Scientist: The target is a two-component system response regulator from Actinomycetes, possibly just one domain of it, and the binder is a 77-residue minibinder.

Target sequence: MAGFAAGDGDRLAGAGLTTREGEVLRLMARGPSDAEIAAELVLGVETVTTQVAGALAKTGSRNRTQAVVAAYSSGFVDPRFPVR

Starting binder sequence: SKEEAIKLFKEVKKDLEEALQDIKESKKIDPEKKKEDLKGLKQYAQNQLERFKKSKLASRKMIKDLEEIEKEIDELL

Co-folded model of the target and the binder:
């Protein structure tokens, strides 16, 4: 299996993240708070909070830090080559 | 404000400590997956540390506390 082990160890493959939830998760991984993410995406903070909650639920994560760890561990986010 | 920065710092520190403890106590994660989780946590801690250093509201103690968490992660890698 190439560099992404499809069906093995990827907690985010098939997680059902919407496009917006994925964008928010990638920004969370960089460190920004929900308010900072809201400012960057030009969204209300409540909208970002809802997207964060969706991402947590879909990754099986208890808090944002666990979701970020899952994103890095799965290859959804590469710390050396951030994706847009 | 200074109060808001302290509150954010405490939340970030607590979240990092909880995630680190969860990884350390996980008995079902194979060693390679555990190592990947630790690398991800380290990157997140480094991202937060950089942001706090830029804020000018972060005290030297707050910075040191986060650096010690990062060091603990490194010791497990």
């Amino acid at each position: 299996m190439a560099g992404f082990a499809a069906g093995d160890g990827d907690r985010l493959a098939g997680a059902g993240l919407t496009t917006r939830e994925g964008e928010v998760l990638r920004l969370m991984a960089r460190g920004p708070s929900d308010a900072e993410i809201a400012a960057e995406l030009v969204l209300g903070v409540e909208t970002v909070t809802t997207q964060v909650a969706g991402a947590l639920a879909k990754t099986g994560s208890r808090n944002r830090t666990q979701a970020v760890v899952a994103a890095y561990s799965s290859g959804f986010v590469d710390p050396r080559f951030p994706v847009r | 404000s200074k109060e808001e920065a302290i509150k954010l710092f405490k939340e970030v520190k607590k979240d990092l400590e909880e995630a680190l403890q969860d990884i350390k106590e996980s008995k079902k994660i194979d060693p390679e997956k555990k190592k990947e989780d630790l690398k991800g946590l380290k990157q997140y801690a480094q991202n937060q540390l950089e942001r706090f250093k830029k804020s000018k509201l972060a005290s030297r103690k707050m910075i040191k506390d986060l650096e010690e968490i990062e060091k603990e992660i490194d010791e497990l890698l």

Where do they meet?

Colleague: On a patch of target helices and loops spanning roughly M28 to E36 and R62 to S73, plus P79. The binder's second helix makes most of the contacts, with help from its first. All the structures are computed, and so is every verdict on whether binding rises, falls or holds; nothing is measured.

Scientist: Each variant is compared with the working design, the best so far. What do G40Y and Q48S, both in the binder's second helix, do?

Colleague: They are strongly disfavored by the calculation. Binder G40 only grazes target Y72, while Q48 rests on target G31 and hydrogen-bonds to its backbone. The variant cannot be placed reliably. Tyrosine may crowd a spot that glycine leaves open, or serine may be too short to reach G31.

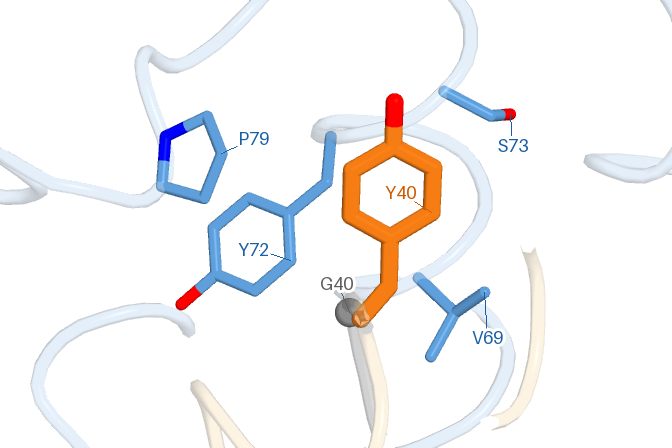
G40Y is shown near target V69, Y72 and S73, with the old side chain gray, the new one orange and target residues blue. In every panel, a dashed line is a polar contact in that particular model; the text goes by what most predictions agree on, which may be fewer bonds.

Scientist: What about L16E in the first helix with Y44F in the second?

Colleague: The pair is predicted to be tolerated, without gain, so the starting design stays. Position 16 brushes target T65 either way, and F44 packs against target A29, T65 and V68 just as tyrosine does. That suggests the ring matters more than its hydroxyl. Binder R51 also loses its hydrogen bond to target G31, at no evident net cost.

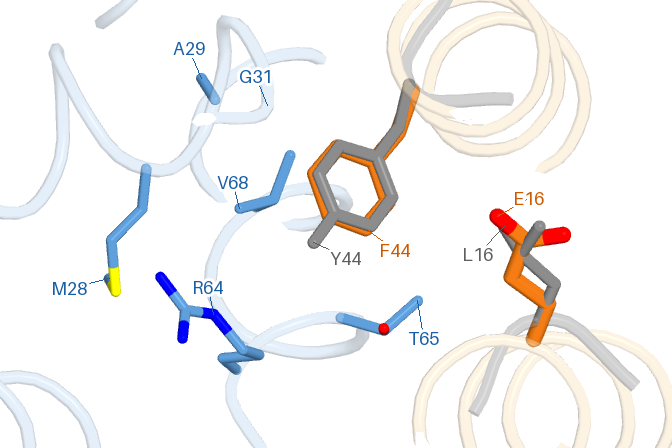
Y44F and L16E are shown with target A29, T65 and V68.

Scientist: And K33R with R51Q, in the second helix?

Colleague: The modelled interaction gets much weaker, with no dependable pose. Binder K33 has no steady target contact, but R51 lies against target G31 and P32, bonds to the G31 backbone and forms a salt bridge with target E36. Glutamine is shorter and uncharged, making it the likelier cause.

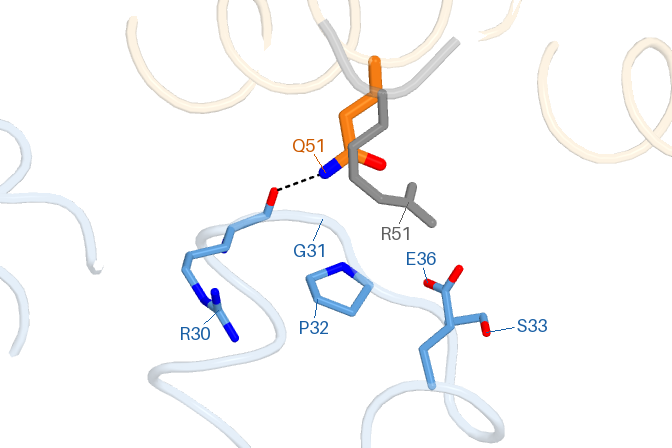
R51Q is shown beside target G31, P32 and E36.

Scientist: Suppose the binder takes D15E and Y44Q.

Colleague: That is expected to hurt. D15, in the first helix, only skims target R64 and T65, whereas Y44 covers target A29, T65 and V68. The new arrangement is uncertain, but a flexible, polar glutamine is probably a poor substitute for a ring on that largely nonpolar surface.

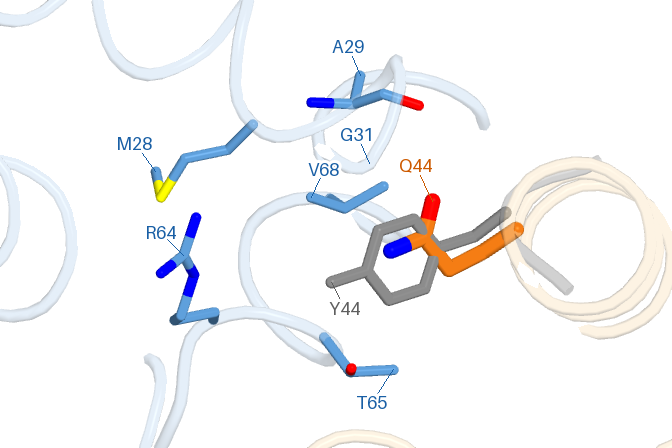
Y44Q is shown with target A29, T65 and V68.

Scientist: What if D15E is paired with Q43E instead?

Colleague: This is disfavored too, and its pose is unresolved. Binder Q43 lies against target Y72 and P79, which offer a carboxylate no compensating charge. Since D15E appears in both variants, though, it could account for some or all of either loss.

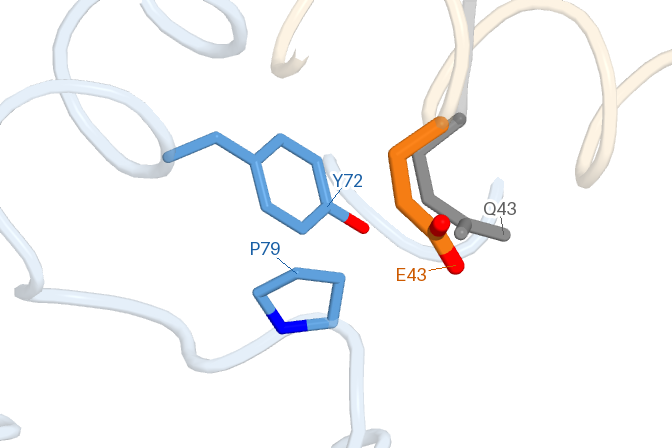
Q43E is shown next to target Y72 and P79.

Scientist: How does A19L with R51K fare?

Colleague: It is predicted to be very damaging, and no reliable complex emerges. Binder A19, in the first helix, sits against target T65, where leucine may not fit. Lysine keeps the charge at 51 but lacks arginine's flat guanidinium group, which may be needed to lie along target G31 and P32 while reaching target E36.

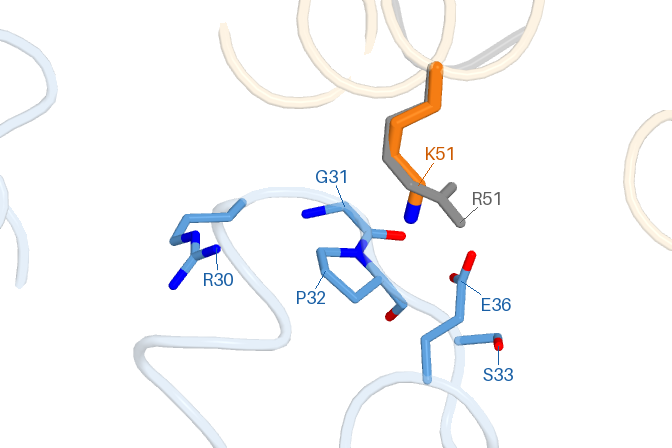
R51K is shown near target G31, P32 and E36, with the variant laid onto the earlier design's pose.

Scientist: What happens with L16F and Y44I?

Colleague: The calculation strongly disfavors them and settles on no clear pose. Isoleucine is hydrophobic, but its branched shape may not cover target A29, T65 and V68 as a flat ring does. Binder L16 hardly reaches target T65, so phenylalanine there might instead disturb the binder's own packing.

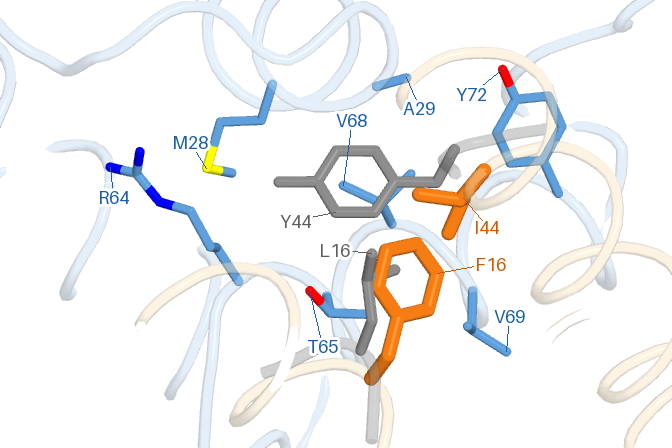
Y44I and L16F are shown with target A29, T65, V68 and Y72.

Scientist: And changing two second-helix glutamines, Q43N and Q48M?

Colleague: That is expected to hurt badly. Asparagine has less reach toward target Y72 and P79, and methionine cannot donate the hydrogen bond that Q48 gives to the target G31 backbone. Either could matter, and the variant's placement is too uncertain to tell.

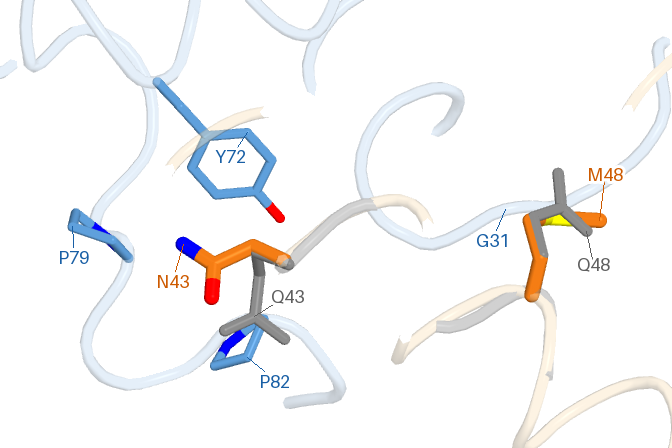
Q43N and Q48M are shown with target G31, Y72 and P79.

Scientist: What about L8Y in the first helix and D37K in the second?

Colleague: The modelled interaction gets much stronger, and this becomes the working design. Binder L8 makes no steady target contact, but Y8 packs against target P32 and S33 and hydrogen-bonds to the backbone of G31 and P32. K37 keeps the packing on target V69 while giving up aspartate's bond to S73, and binder R51 loses its bond to G31. The tyrosine's new hold on the loop is the plausible source of the gain, though the mutations come together.

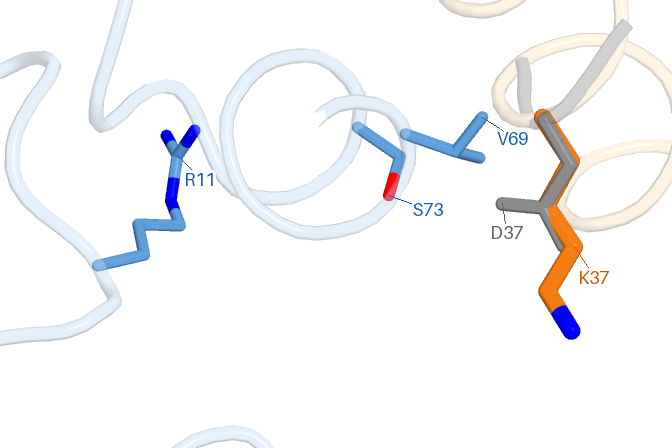
D37K is shown with target R11, V69 and S73.

Scientist: On that background, what do E36R and Q43Y in the binder's second helix do?

Colleague: They are predicted to be advantageous, and both are carried forward. Binder E36 simply rests against target S73; arginine keeps that contact and adds a hydrogen bond to its backbone, which glutamate cannot donate. Y43 meets target Y72 and P79 as glutamine does, but an aromatic face may suit those rings better. Neither mutation can take the credit alone.

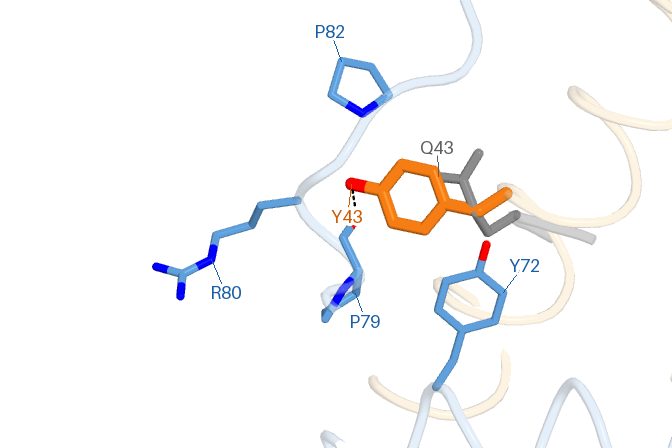
Q43Y is shown beside target Y72 and P79.

Scientist: What about larger side chains mid-helix, L41F and Y44W?

Colleague: The modelled interaction gets far weaker. F41 spreads from target V69 onto T65 and Q66. W44 adds target G31, R64 and a hydrogen bond to T65, and binder Y8 and D15 gain contacts too. But binder R36 loses its bond to target S73, K37 leaves V69, and N47 comes off R30. The extra bulk may keep the rest of the helix from seating well.

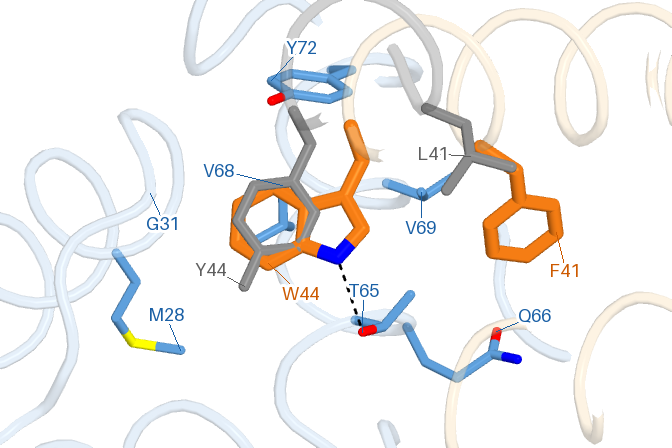
Y44W and L41F are shown with target G31, T65, V68 and V69.

Scientist: And K14R with A19S, in the first helix?

Colleague: The calculation finds them about neutral, so the working design stands. Neither residue at binder position 14 touches the target steadily. Position 19 now only grazes target T65 and Q66, and serine, also small, does the same.

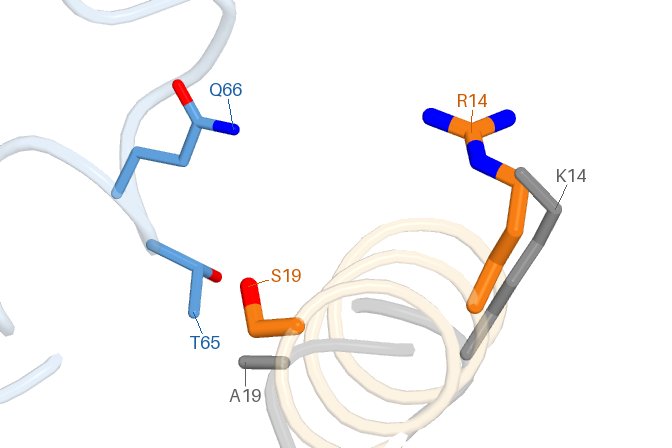
A19S and K14R are shown with target T65 and Q66.

Scientist: How do Y8R and D22E, in the same helix, compare?

Colleague: They are predicted to be highly damaging. R8 merely brushes target S33, losing tyrosine's packing and its backbone bonds to G31 and P32. E22 keeps aspartate's salt bridge with target R62 and adds a hydrogen bond to Q66, so the loss more likely comes from position 8.

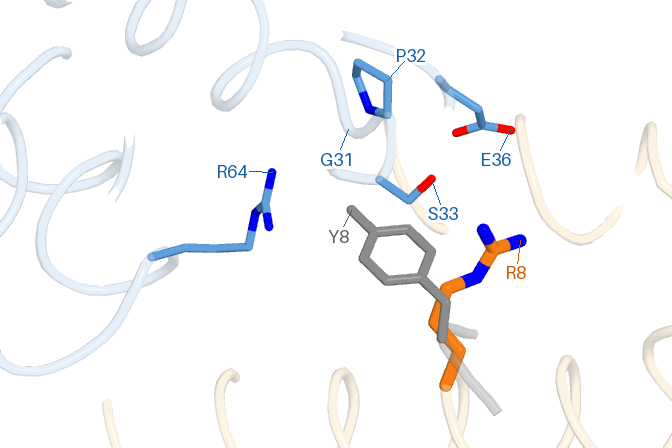
Y8R is shown near target G31, P32 and S33.

Scientist: What about Y8V with K37S?

Colleague: That pair is strongly disfavored. V8 has no steady contact with the target. S37 trades packing on target V69 for a hydrogen bond to S73. Binder Y44 gains contact with target G31, and binder N47 and R51 bond to the backbone of R30 and G31 respectively, but these apparently cannot make up for what is lost.

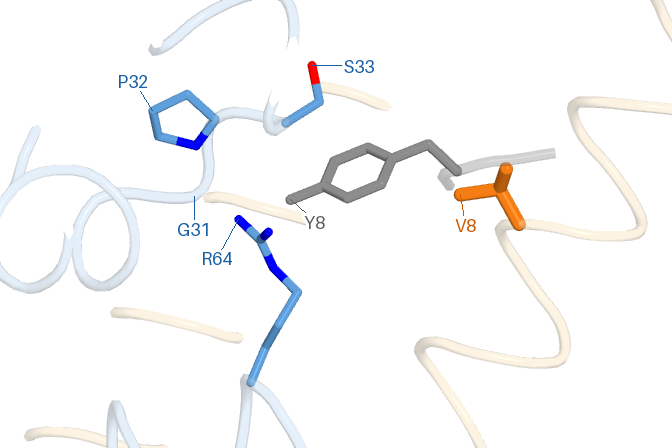
Y8V is shown with target G31, P32 and S33.

Scientist: And Y8A with R36E, which restores the binder's original glutamate?

Colleague: They are expected to hurt greatly, and the binder shifts on the target. A8 falls short of the loop, while binder E36 loses the backbone bond to target S73 and only skims it. Every replacement of Y8 accompanies a large predicted loss, which points to the tyrosine, although each includes a second mutation.

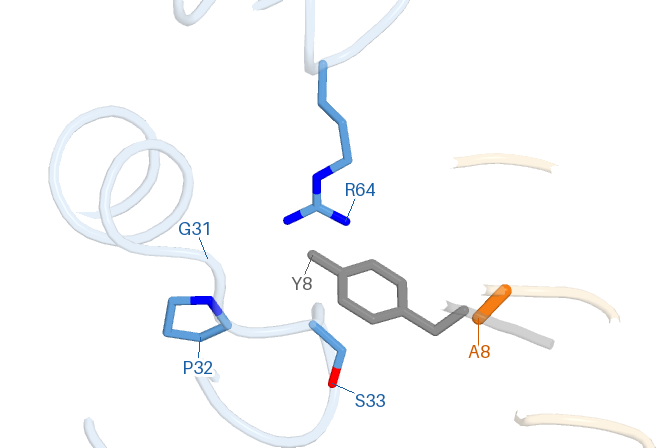
Y8A is shown with target G31, P32 and S33.

Scientist: What do D15N and L16Q do in the first helix?

Colleague: The modelled interaction weakens sharply. N15 brushes target N63 and T65 as aspartate does, and Q16 loses only a faint contact with T65. Elsewhere, binder Y8 lets go of target P32, and Q48 loses its bond to G31. The effect may be indirect, but the local contacts do not explain it, especially as L16E is tolerated in an earlier variant.

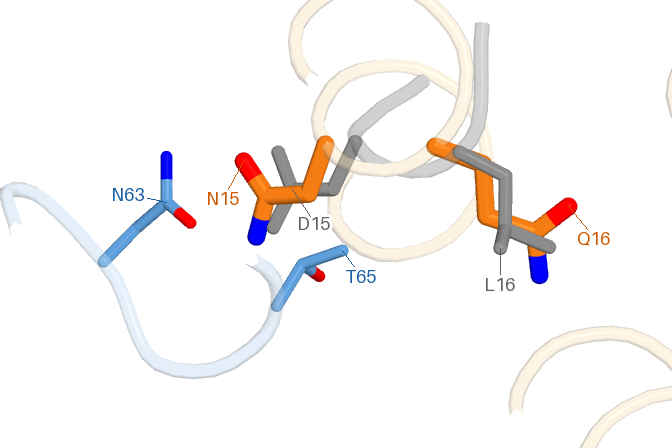
D15N and L16Q are shown near target N63 and T65.

Scientist: Which design comes out best overall?

Colleague: The one carrying L8Y, E36R, D37K and Q43Y. It is predicted to bind far better than the start, with a confidently modelled interface.

Final binder sequence: SKEEAIKYFKEVKKDLEEALQDIKESKKIDPEKKKRKLKGLKYYAQNQLERFKKSKLASRKMIKDLEEIEKEIDELL

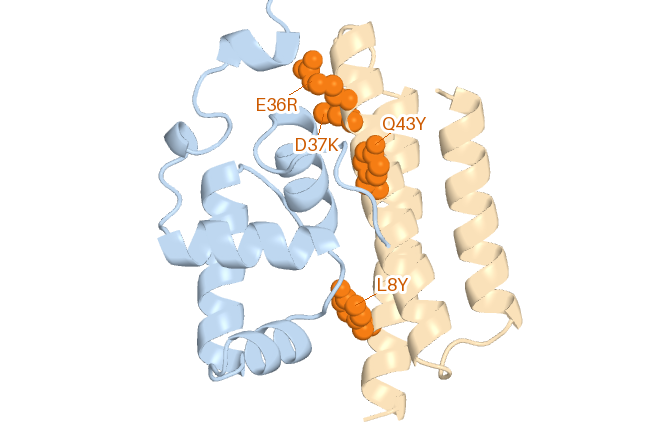
The final complex is shown with the target pale blue, the binder pale orange and side chains that differ from the start as orange spheres.

Scientist: So what does this target want from a binder?

Colleague: The predictions favor gripping the target's G31 to S33 loop with binder tyrosine at 8, glutamine at 48 and arginine at 51, which also pairs with target E36. Binder N47 bonds to the neighbouring A29 backbone. Against the target's helical face, they favor tyrosine or phenylalanine at binder position 44 over A29, T65 and V68, with L41 and K37 on V69. At the edges, binder Y43 covers target Y72 and P79, binder R36 bonds to the S73 backbone, and an acid at 22 pairs with target R62.

They argue against replacing Y8, Q48 or R51, removing the ring at 44, or enlarging 41 and 44 together. Bulk at 19 or 40 and changes to D15 also look risky. Because the mutations come in pairs, each single-position preference is an inference, and extra contacts alone do not guarantee a stronger predicted interaction.